Interviewer: How does a small helical binder grip a surface of helix, strand and loop, where oily side chains lie among charged ones? That is the problem posed by this DUF1643 domain-containing protein from Rhizobiaceae.

Target: MTGLQPEACASNAVVSPCGRYRYALGRRWSETGGIVVWIMLNPSQADASSNDPTVRRCISFSRQWGYGAMIAVNLYGLRATNPDELYCEVHPIGPENDTYLAMACREAGSDAGGRGAVVAAWGAHPLARARAGEALRLTGSHMHCLGTTANGCPRHPLYVPSAQPLVSYRQAADA

Starting minibinder: MTIDELAEEVIEIFRSLGEKEAEEFVRELYEKVKNGEKPKGADKRIEKLVNSVEGLVLSPEQKFRIFLYLLFLFN

Predicted starting complex, target first:
């Protein structure tokens, strides 16, 4: 995992003091356009690397849709390349995770004229279902996705074609 | 929000915490950026403050505002 060195171009992250959690990751490529927020399962260990395939895919989609920046937030704040590692951690969410999730979504949703967007993209991992309801409550309205699996899970950006359209994502019906 | 509004907000965060060196650094950085400069390493210095609490305690809200500032400053 040689891509773990801090890079100047990857300076926009909020990481816990202990280094185990990454609560937000930002990228910006245009002086104009709104912010798109991507909600994924958990951050990878390679989030300081400019070559993270998930982040590059999110940027590619976000540019294609006309946005100028993205913020990645997560259902679980624990940095892990293999999501199954989340089962091994007593506190995989992280103490500040949901605060950053809510603030990022509010920032994207507060833009007048629809300049921002929130995209659910956490996939079908079983631990995502445990958190999806709380994430939906934290984000409010106007959520989108890259389509859903047969079980209603929003698809992860690495597992859809580059031409995949952005569509509305329905809020959980657990109320 | 604008980069000017974010810069003023970050300056006030450090001022309110009594962090005079950090406040002055952000002021100087903002003036350099307004003049077309993008000083090397400034983003890493501020990011370290956001992600480290050595002698500085920031609320999640304050950290997020600084994070947005960096996001809009270093494109």
């Amino acid at each position: 995992m040689t891509g773990l060195q801090p890079e100047a171009c990857a300076s926009n992250a909020v990481v816990s003091p202990c280094g185990r959690y990454r609560y937000a990751l930002g990228r910006r490529w245009s002086e104009t356009g709104g912010i798109v927020v991507w909600i994924m399962l958990n951050p990878s260990q390679a989030d300081a690397s400019s070559n993270d395939p998930t982040v590059r895919r999110c940027i590619s989609f976000s540019r294609q849709w006309g946005y100028g920046a993205m913020i990645a937030v997560n259902l679980y704040g624990l940095r892990a390349t293999n999501p199954d590692e989340l089962y091994c951690e007593v506190h995989p969410i992280g103490p500040e995770n949901d605060t950053y999730l809510a603030m990022a979504c509010r920032e994207a949703g507060s833009d007048a004229g629809g300049r921002g967007a929130v995209v659910a993209a956490w996939g079908a991992h079983p631990l995502a279902r445990a958190r999806a309801g709380e994430a939906l409550r934290l984000t409010g309205s106007h959520m989108h996705c890259l389509g859903t699996t047969a079980n209603g899970c929003p698809r992860h950006p690495l597992y859809v074609p580059s031409a995949q359209p952005l569509v509305s994502y329905r809020q959980a019906a657990d109320a | 929000m604008t980069i000017d509004e974010l810069a003023e907000e970050v300056i006030e965060i450090f001022r309110s915490l009594g962090e005079k060196e950090a406040e002055e650094f952000v002021r100087e950085l903002y003036e350099k950026v307004k003049n077309g400069e993008k000083p090397k390493g400034a983003d890493k210095r501020i990011e370290k403050l956001v992600n480290s609490v050595e002698g500085l305690v920031l609320s999640p809200e304050q950290k997020f505002r600084i994070f947005l500032y960096l996001l809009f400053l270093f494109n």

Designer: The structures and binding effects here are predictions, not experimental findings. The binder starts with its fourth helix across the site, Phe64 against a target helix and Phe67 and Leu71 on the strands. Each trial changes the template, meaning the best design so far.

Interviewer: What does Y69L/F72Y do?

Designer: The modelled interaction gets stronger, so this becomes the template. Binder position 69 has no lasting target contact with either side chain. Tyr72, like the phenylalanine before it, lies against the target's Arg28 and Ile35, but a backbone hydrogen bond to Arg28 goes. The pose shifts, and binder Arg65 loses its salt bridge to target Glu107. A hydroxyl may suit this partly polar spot, though neither substitution can be credited alone.

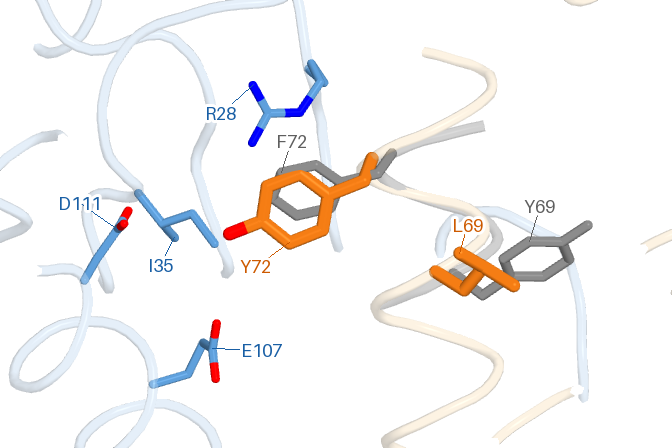
F72Y and Y69L with target Arg28, Ile35, Glu107 and Asp111, showing old side chains in gray, new ones in orange and target residues in blue. Throughout, dashed lines are the polar contacts of just the one model drawn; a bond that most other predictions lack is treated as absent in the text.

Interviewer: And A7F/V53K?

Designer: It outperforms the template in silico and replaces it. Neither position, in the first helix and a loop respectively, holds the target before or after. Elsewhere, binder Asp43 gains a hydrogen bond to target Ser11, and binder Glu47 meets target Cys9. The effect may be indirect, perhaps through how the third helix sits.

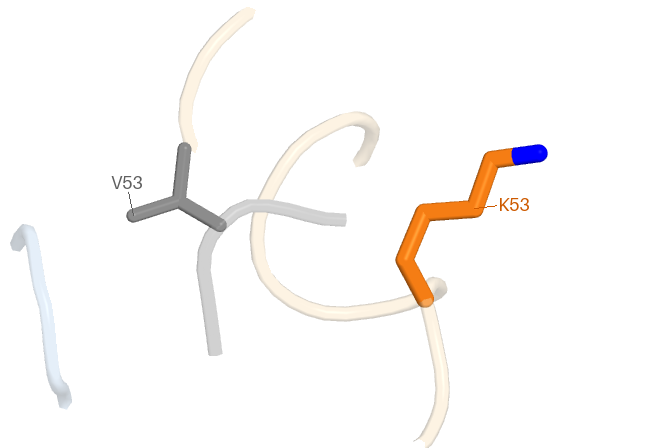
V53K, with the old binder laid onto the new pose and no target residue close enough to draw.

Interviewer: What happens with F67L/L70Y in the fourth helix?

Designer: The modelled interaction weakens, and the template stays. Binder Phe67 spreads over the target's Asn12, Ala13, Val14, Ala24, Leu25, Gly26 and Ile71, whereas leucine reaches only Asn12. Binder Tyr70 keeps target Ser11 but gives up Ala10. The small alanine and glycine probably leave a hollow that a flat ring fills better than leucine.

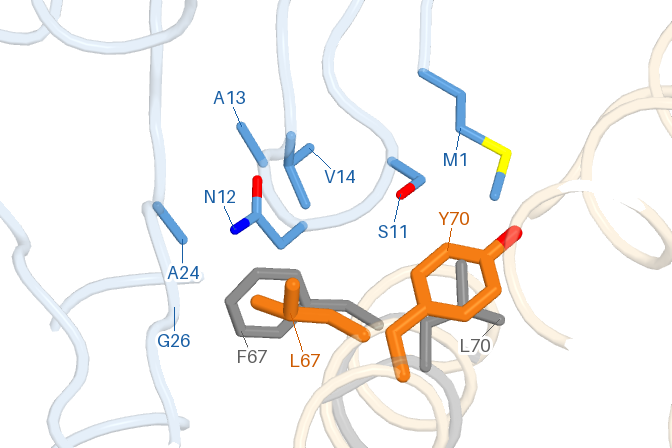
F67L and L70Y beside target residues including Ser11, Asn12, Val14, Ala24 and Gly26.

Interviewer: How does K44R/F67P fare?

Designer: It underperforms heavily in silico. Binder Lys44, in the third helix, only grazes target Ser11, and arginine finds no lasting partner. Pro67 touches target Val14 and makes a backbone hydrogen bond to Asn12, but abandons the rest of the ring's patch, and the pose moves. Proline also lacks the amide hydrogen that a helix uses, so it may distort this one.

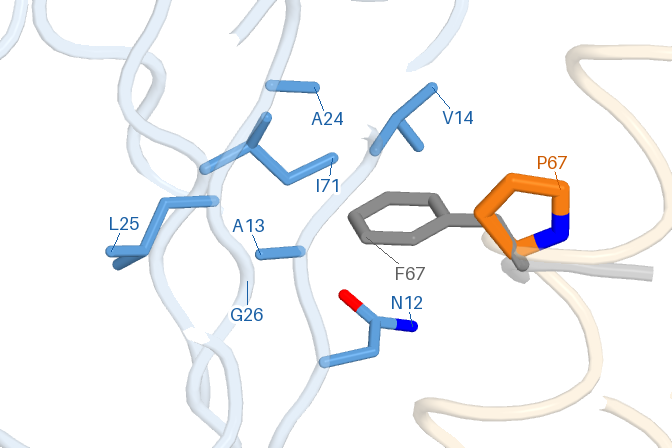
F67P with target Asn12, Ala13, Val14, Ala24, Leu25, Gly26 and Ile71.

Interviewer: What about F67E/L71Q?

Designer: The modelled interaction is far weaker. No reliable placement of the binder emerges, so new contacts cannot be described. In the template, Leu71 continues the patch covered by Phe67, lying on the target's Gly26, Arg27, Arg28 and Ile71, with a backbone hydrogen bond to Arg28. Burying a charge and an amide there would probably cost too much lost hydration.

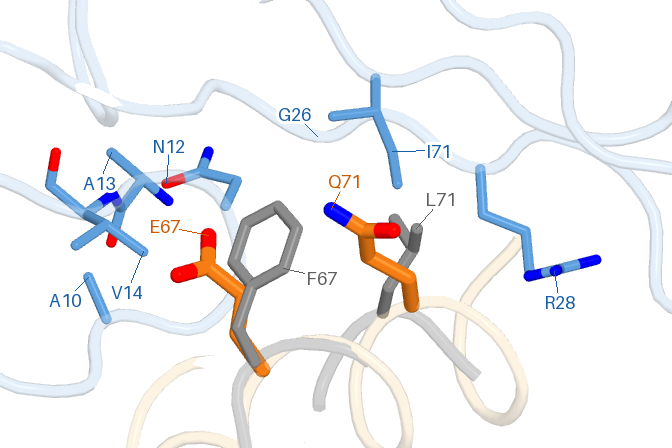
F67E and L71Q, laid onto the earlier design's pose, near target residues including Val14, Gly26, Arg28 and Ile71.

Interviewer: Where does L58M/P60F lead?

Designer: To a much weaker modelled interaction. Binder loop residue 58 brushes target Cys9 either way. Pro60 rests on the target's Glu96 and Tyr100; phenylalanine touches Glu96 and Thr99 and makes a backbone hydrogen bond to Tyr100. Meanwhile, the binder's third helix loses contacts with target Cys9 and Ser11. Proline suits the start of a helix, so replacing it may unsettle the fourth, though the contacts leave the cause uncertain.

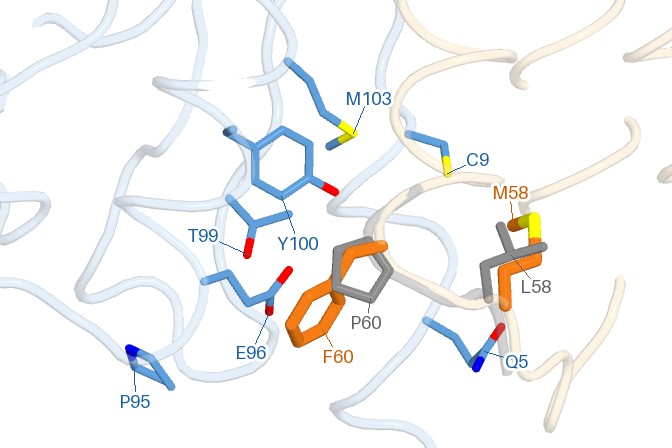
P60F and L58M near target residues including Cys9, Glu96, Thr99 and Tyr100.

Interviewer: E47M/E61L replaces acidic side chains with oily ones. What follows?

Designer: The modelled interaction is essentially unchanged, and the template stays. Binder Met47 retains target Cys9 and Ser11, losing the glutamate's contact with Ala10 and its hydrogen bond to the Ser11 backbone. Binder Leu61 touches target Met103, as Glu61 does. Neither charge appears essential.

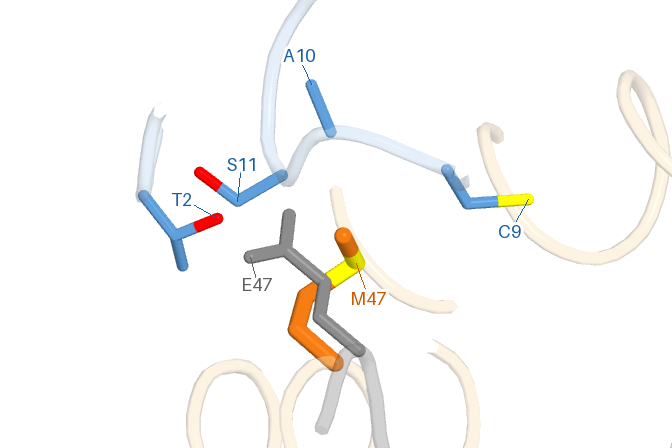
E47M with target Thr2, Cys9, Ala10 and Ser11.

Interviewer: What is the result for M1Y/L71W?

Designer: It underperforms by a wide margin in silico. At the binder's N-terminus, tyrosine trades a backbone hydrogen bond to target Glu107 for contact with Glu107 and Ile35. Trp71 leaves the target's Arg27 and Arg28, hydrogen bonds to the Ser11 backbone and spreads onto Asn12, Val14 and Ala24. Binder Phe67 loses target Ala24, Leu25 and Gly26, suggesting that the indole crowds its neighbour out.

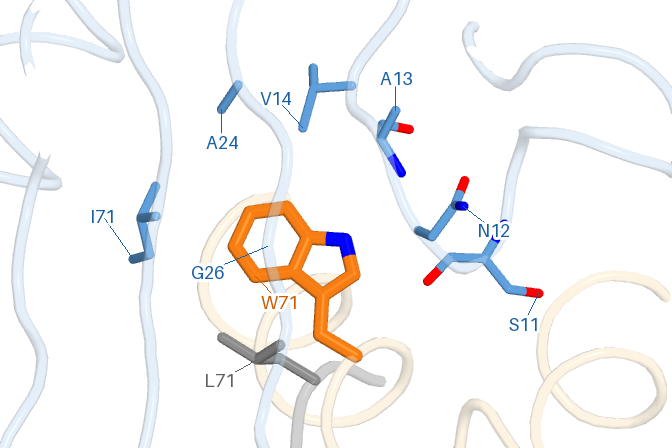
L71W among target residues including Ser11, Asn12, Val14, Ala24 and Gly26.

Interviewer: And I66F/F67Y?

Designer: The modelled interaction weakens sharply. Binder Phe66 loses the isoleucine's contact with target Cys9. Tyr67 hydrogen bonds to the backbone of target Asn12 and Gly26, but no longer rests on Leu25, Gly26 or Ile71. The hydroxyl may stop the ring from settling fully, although the substitution at 66 could share the blame.

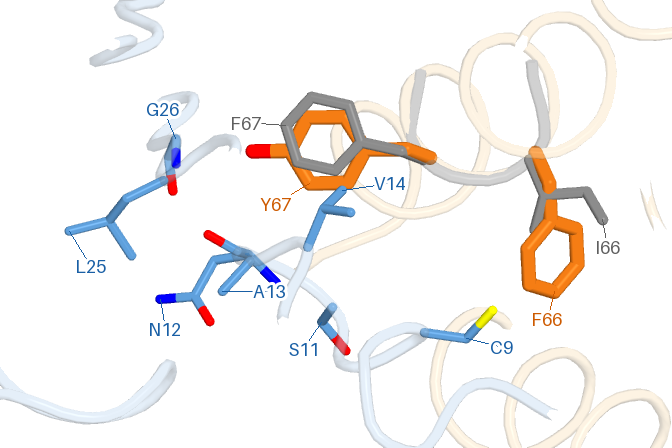
F67Y and I66F near target residues including Cys9, Asn12, Val14, Leu25 and Gly26.

Interviewer: How does M1R/F64H compare?

Designer: It underperforms the template in silico. Binder Arg1 forms a salt bridge with target Glu107 in place of the backbone hydrogen bond. Phe64 spans the target's Tyr100, Met103, Ala104 and Glu107, while histidine keeps only Met103. The smaller, more polar ring probably covers this largely nonpolar helix face poorly.

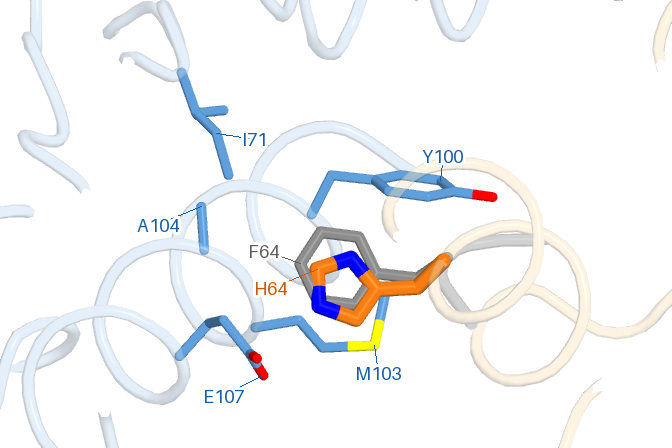
F64H with target Ile71, Tyr100, Met103, Ala104 and Glu107.

Interviewer: What comes of N51G/F64I?

Designer: A far weaker modelled interaction. Binder position 51, in the third helix, only skims the target's N-terminal loop before and after. Ile64 retains target Tyr100, Met103 and Ala104 but not Glu107, with which binder Met1 and Leu68 also lose contact. Oiliness without a ring's reach may be insufficient, and glycine may also loosen its helix.

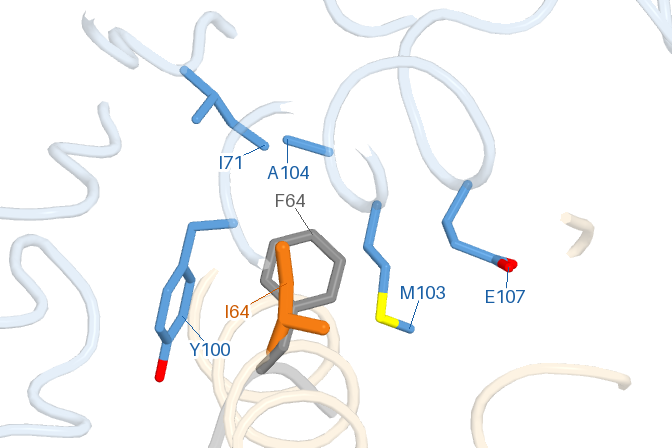
F64I with target Ile71, Tyr100, Met103, Ala104 and Glu107.

Interviewer: What does M1S/E61P do?

Designer: In silico it performs about level with the template, which stays. Binder Ser1 keeps the backbone hydrogen bond to target Glu107 and adds side-chain bonding. Pro61 still touches target Met103, and a helix's first turn often accommodates proline. Binder Arg65 regains its salt bridge and Asp43 loses its hydrogen bond, with no evident net effect.

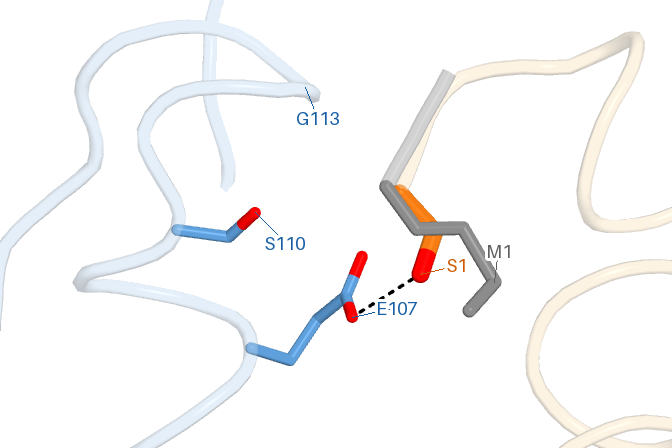
M1S with target Glu107, Ser110 and Gly113.

Interviewer: And E47Q/L71A?

Designer: The modelled interaction gets much weaker. Binder Gln47 keeps only target Ser11. Ala71 touches Gly26 but loses the target's Arg27, Arg28 and Ile71, and the pose shifts. Since position 47 tolerates methionine, the likelier cause is the space left by shortening Leu71.

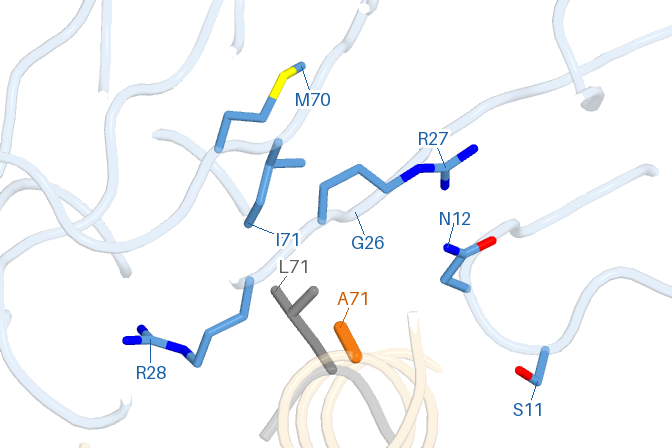
L71A near target residues including Gly26, Arg27, Arg28 and Ile71.

Interviewer: How does L70Q/L71Y turn out?

Designer: It greatly underperforms in silico. Binder Gln70 retains target Ser11 but not Ala10. Tyr71 leaves the target's Gly26, Arg27 and Ile71 to lie against Arg28, Ile35 and Ala69, and the binder shifts. As with tryptophan, the ring seems not to fit the space that leucine occupies.

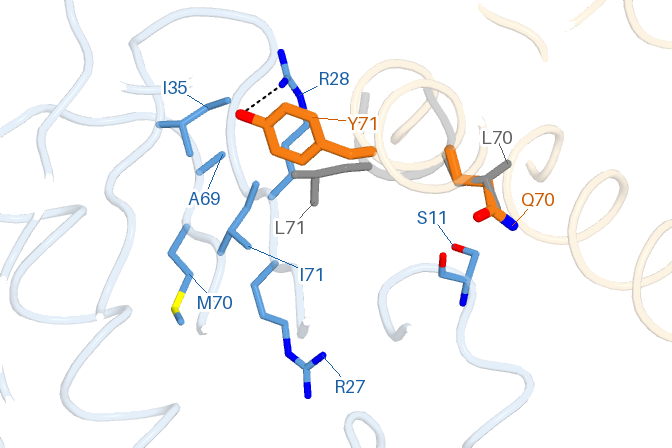
L71Y and L70Q near target residues including Ser11, Arg28, Ile35 and Ala69.

Interviewer: What about D43N/L70T?

Designer: The modelled interaction holds roughly steady, and the template stays. Binder Asn43 loses the aspartate's hydrogen bond and only grazes target Ser11. Thr70 gives up target Ala10 and Ser11 for a faint touch on Asn12, and binder Glu47 loses contacts too. The hold on this loop therefore seems to contribute little.

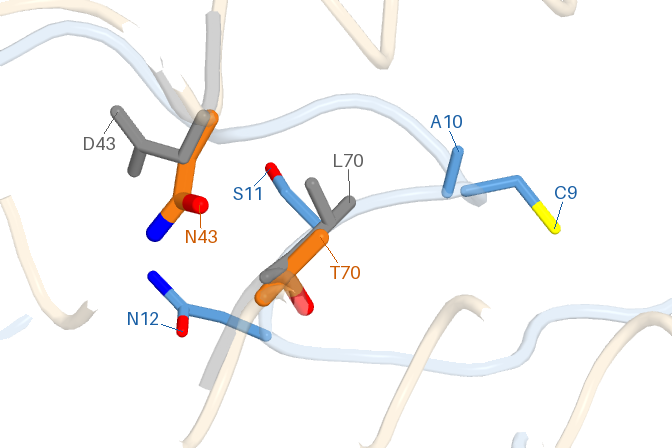
L70T and D43N with target Cys9, Ala10, Ser11 and Asn12.

Interviewer: Which design is best overall?

Designer: The one carrying A7F/V53K/Y69L/F72Y. It far outperforms the starting binder in silico, with a confidently predicted interface, although the contacts do not fully explain the gain.

Final design: MTIDELFEEVIEIFRSLGEKEAEEFVRELYEKVKNGEKPKGADKRIEKLVNSKEGLVLSPEQKFRIFLLLLYLFN

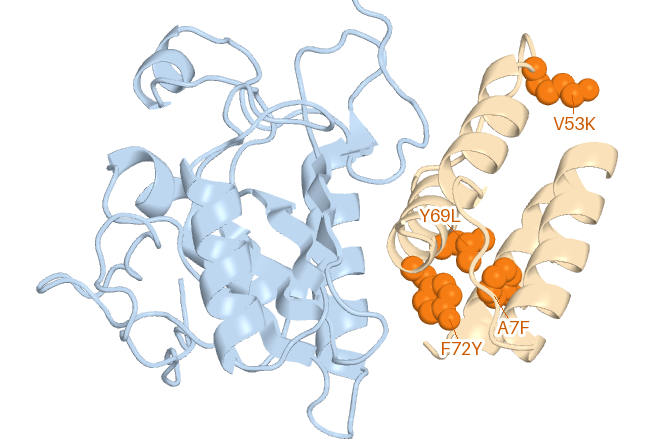
The final complex, with the target pale blue, the binder pale orange and side chains differing from the start as orange spheres.

Interviewer: So what does this target want from a binder?

Designer: The predictions favor a hydrophobic stripe along the binder's fourth helix. Phe64 covers the target helix from Tyr100 to Glu107, Phe67 lies over Val14, Ala24 and Gly26 on the strands, and Leu71 fits between Gly26, Arg28 and the target's Ile71. Binder Pro60, beside target Glu96 and Tyr100, also looks worth keeping. Because substitutions come in pairs, these individual roles are inferences.

Binder positions 1, 43, 47, 61 and 70 each accept some change, and extra hydrogen bonds or salt bridges do not reliably help. The predictions argue against replacing either phenylalanine with something smaller or more polar, putting proline at 67, or making position 71 tiny, polar or aromatic.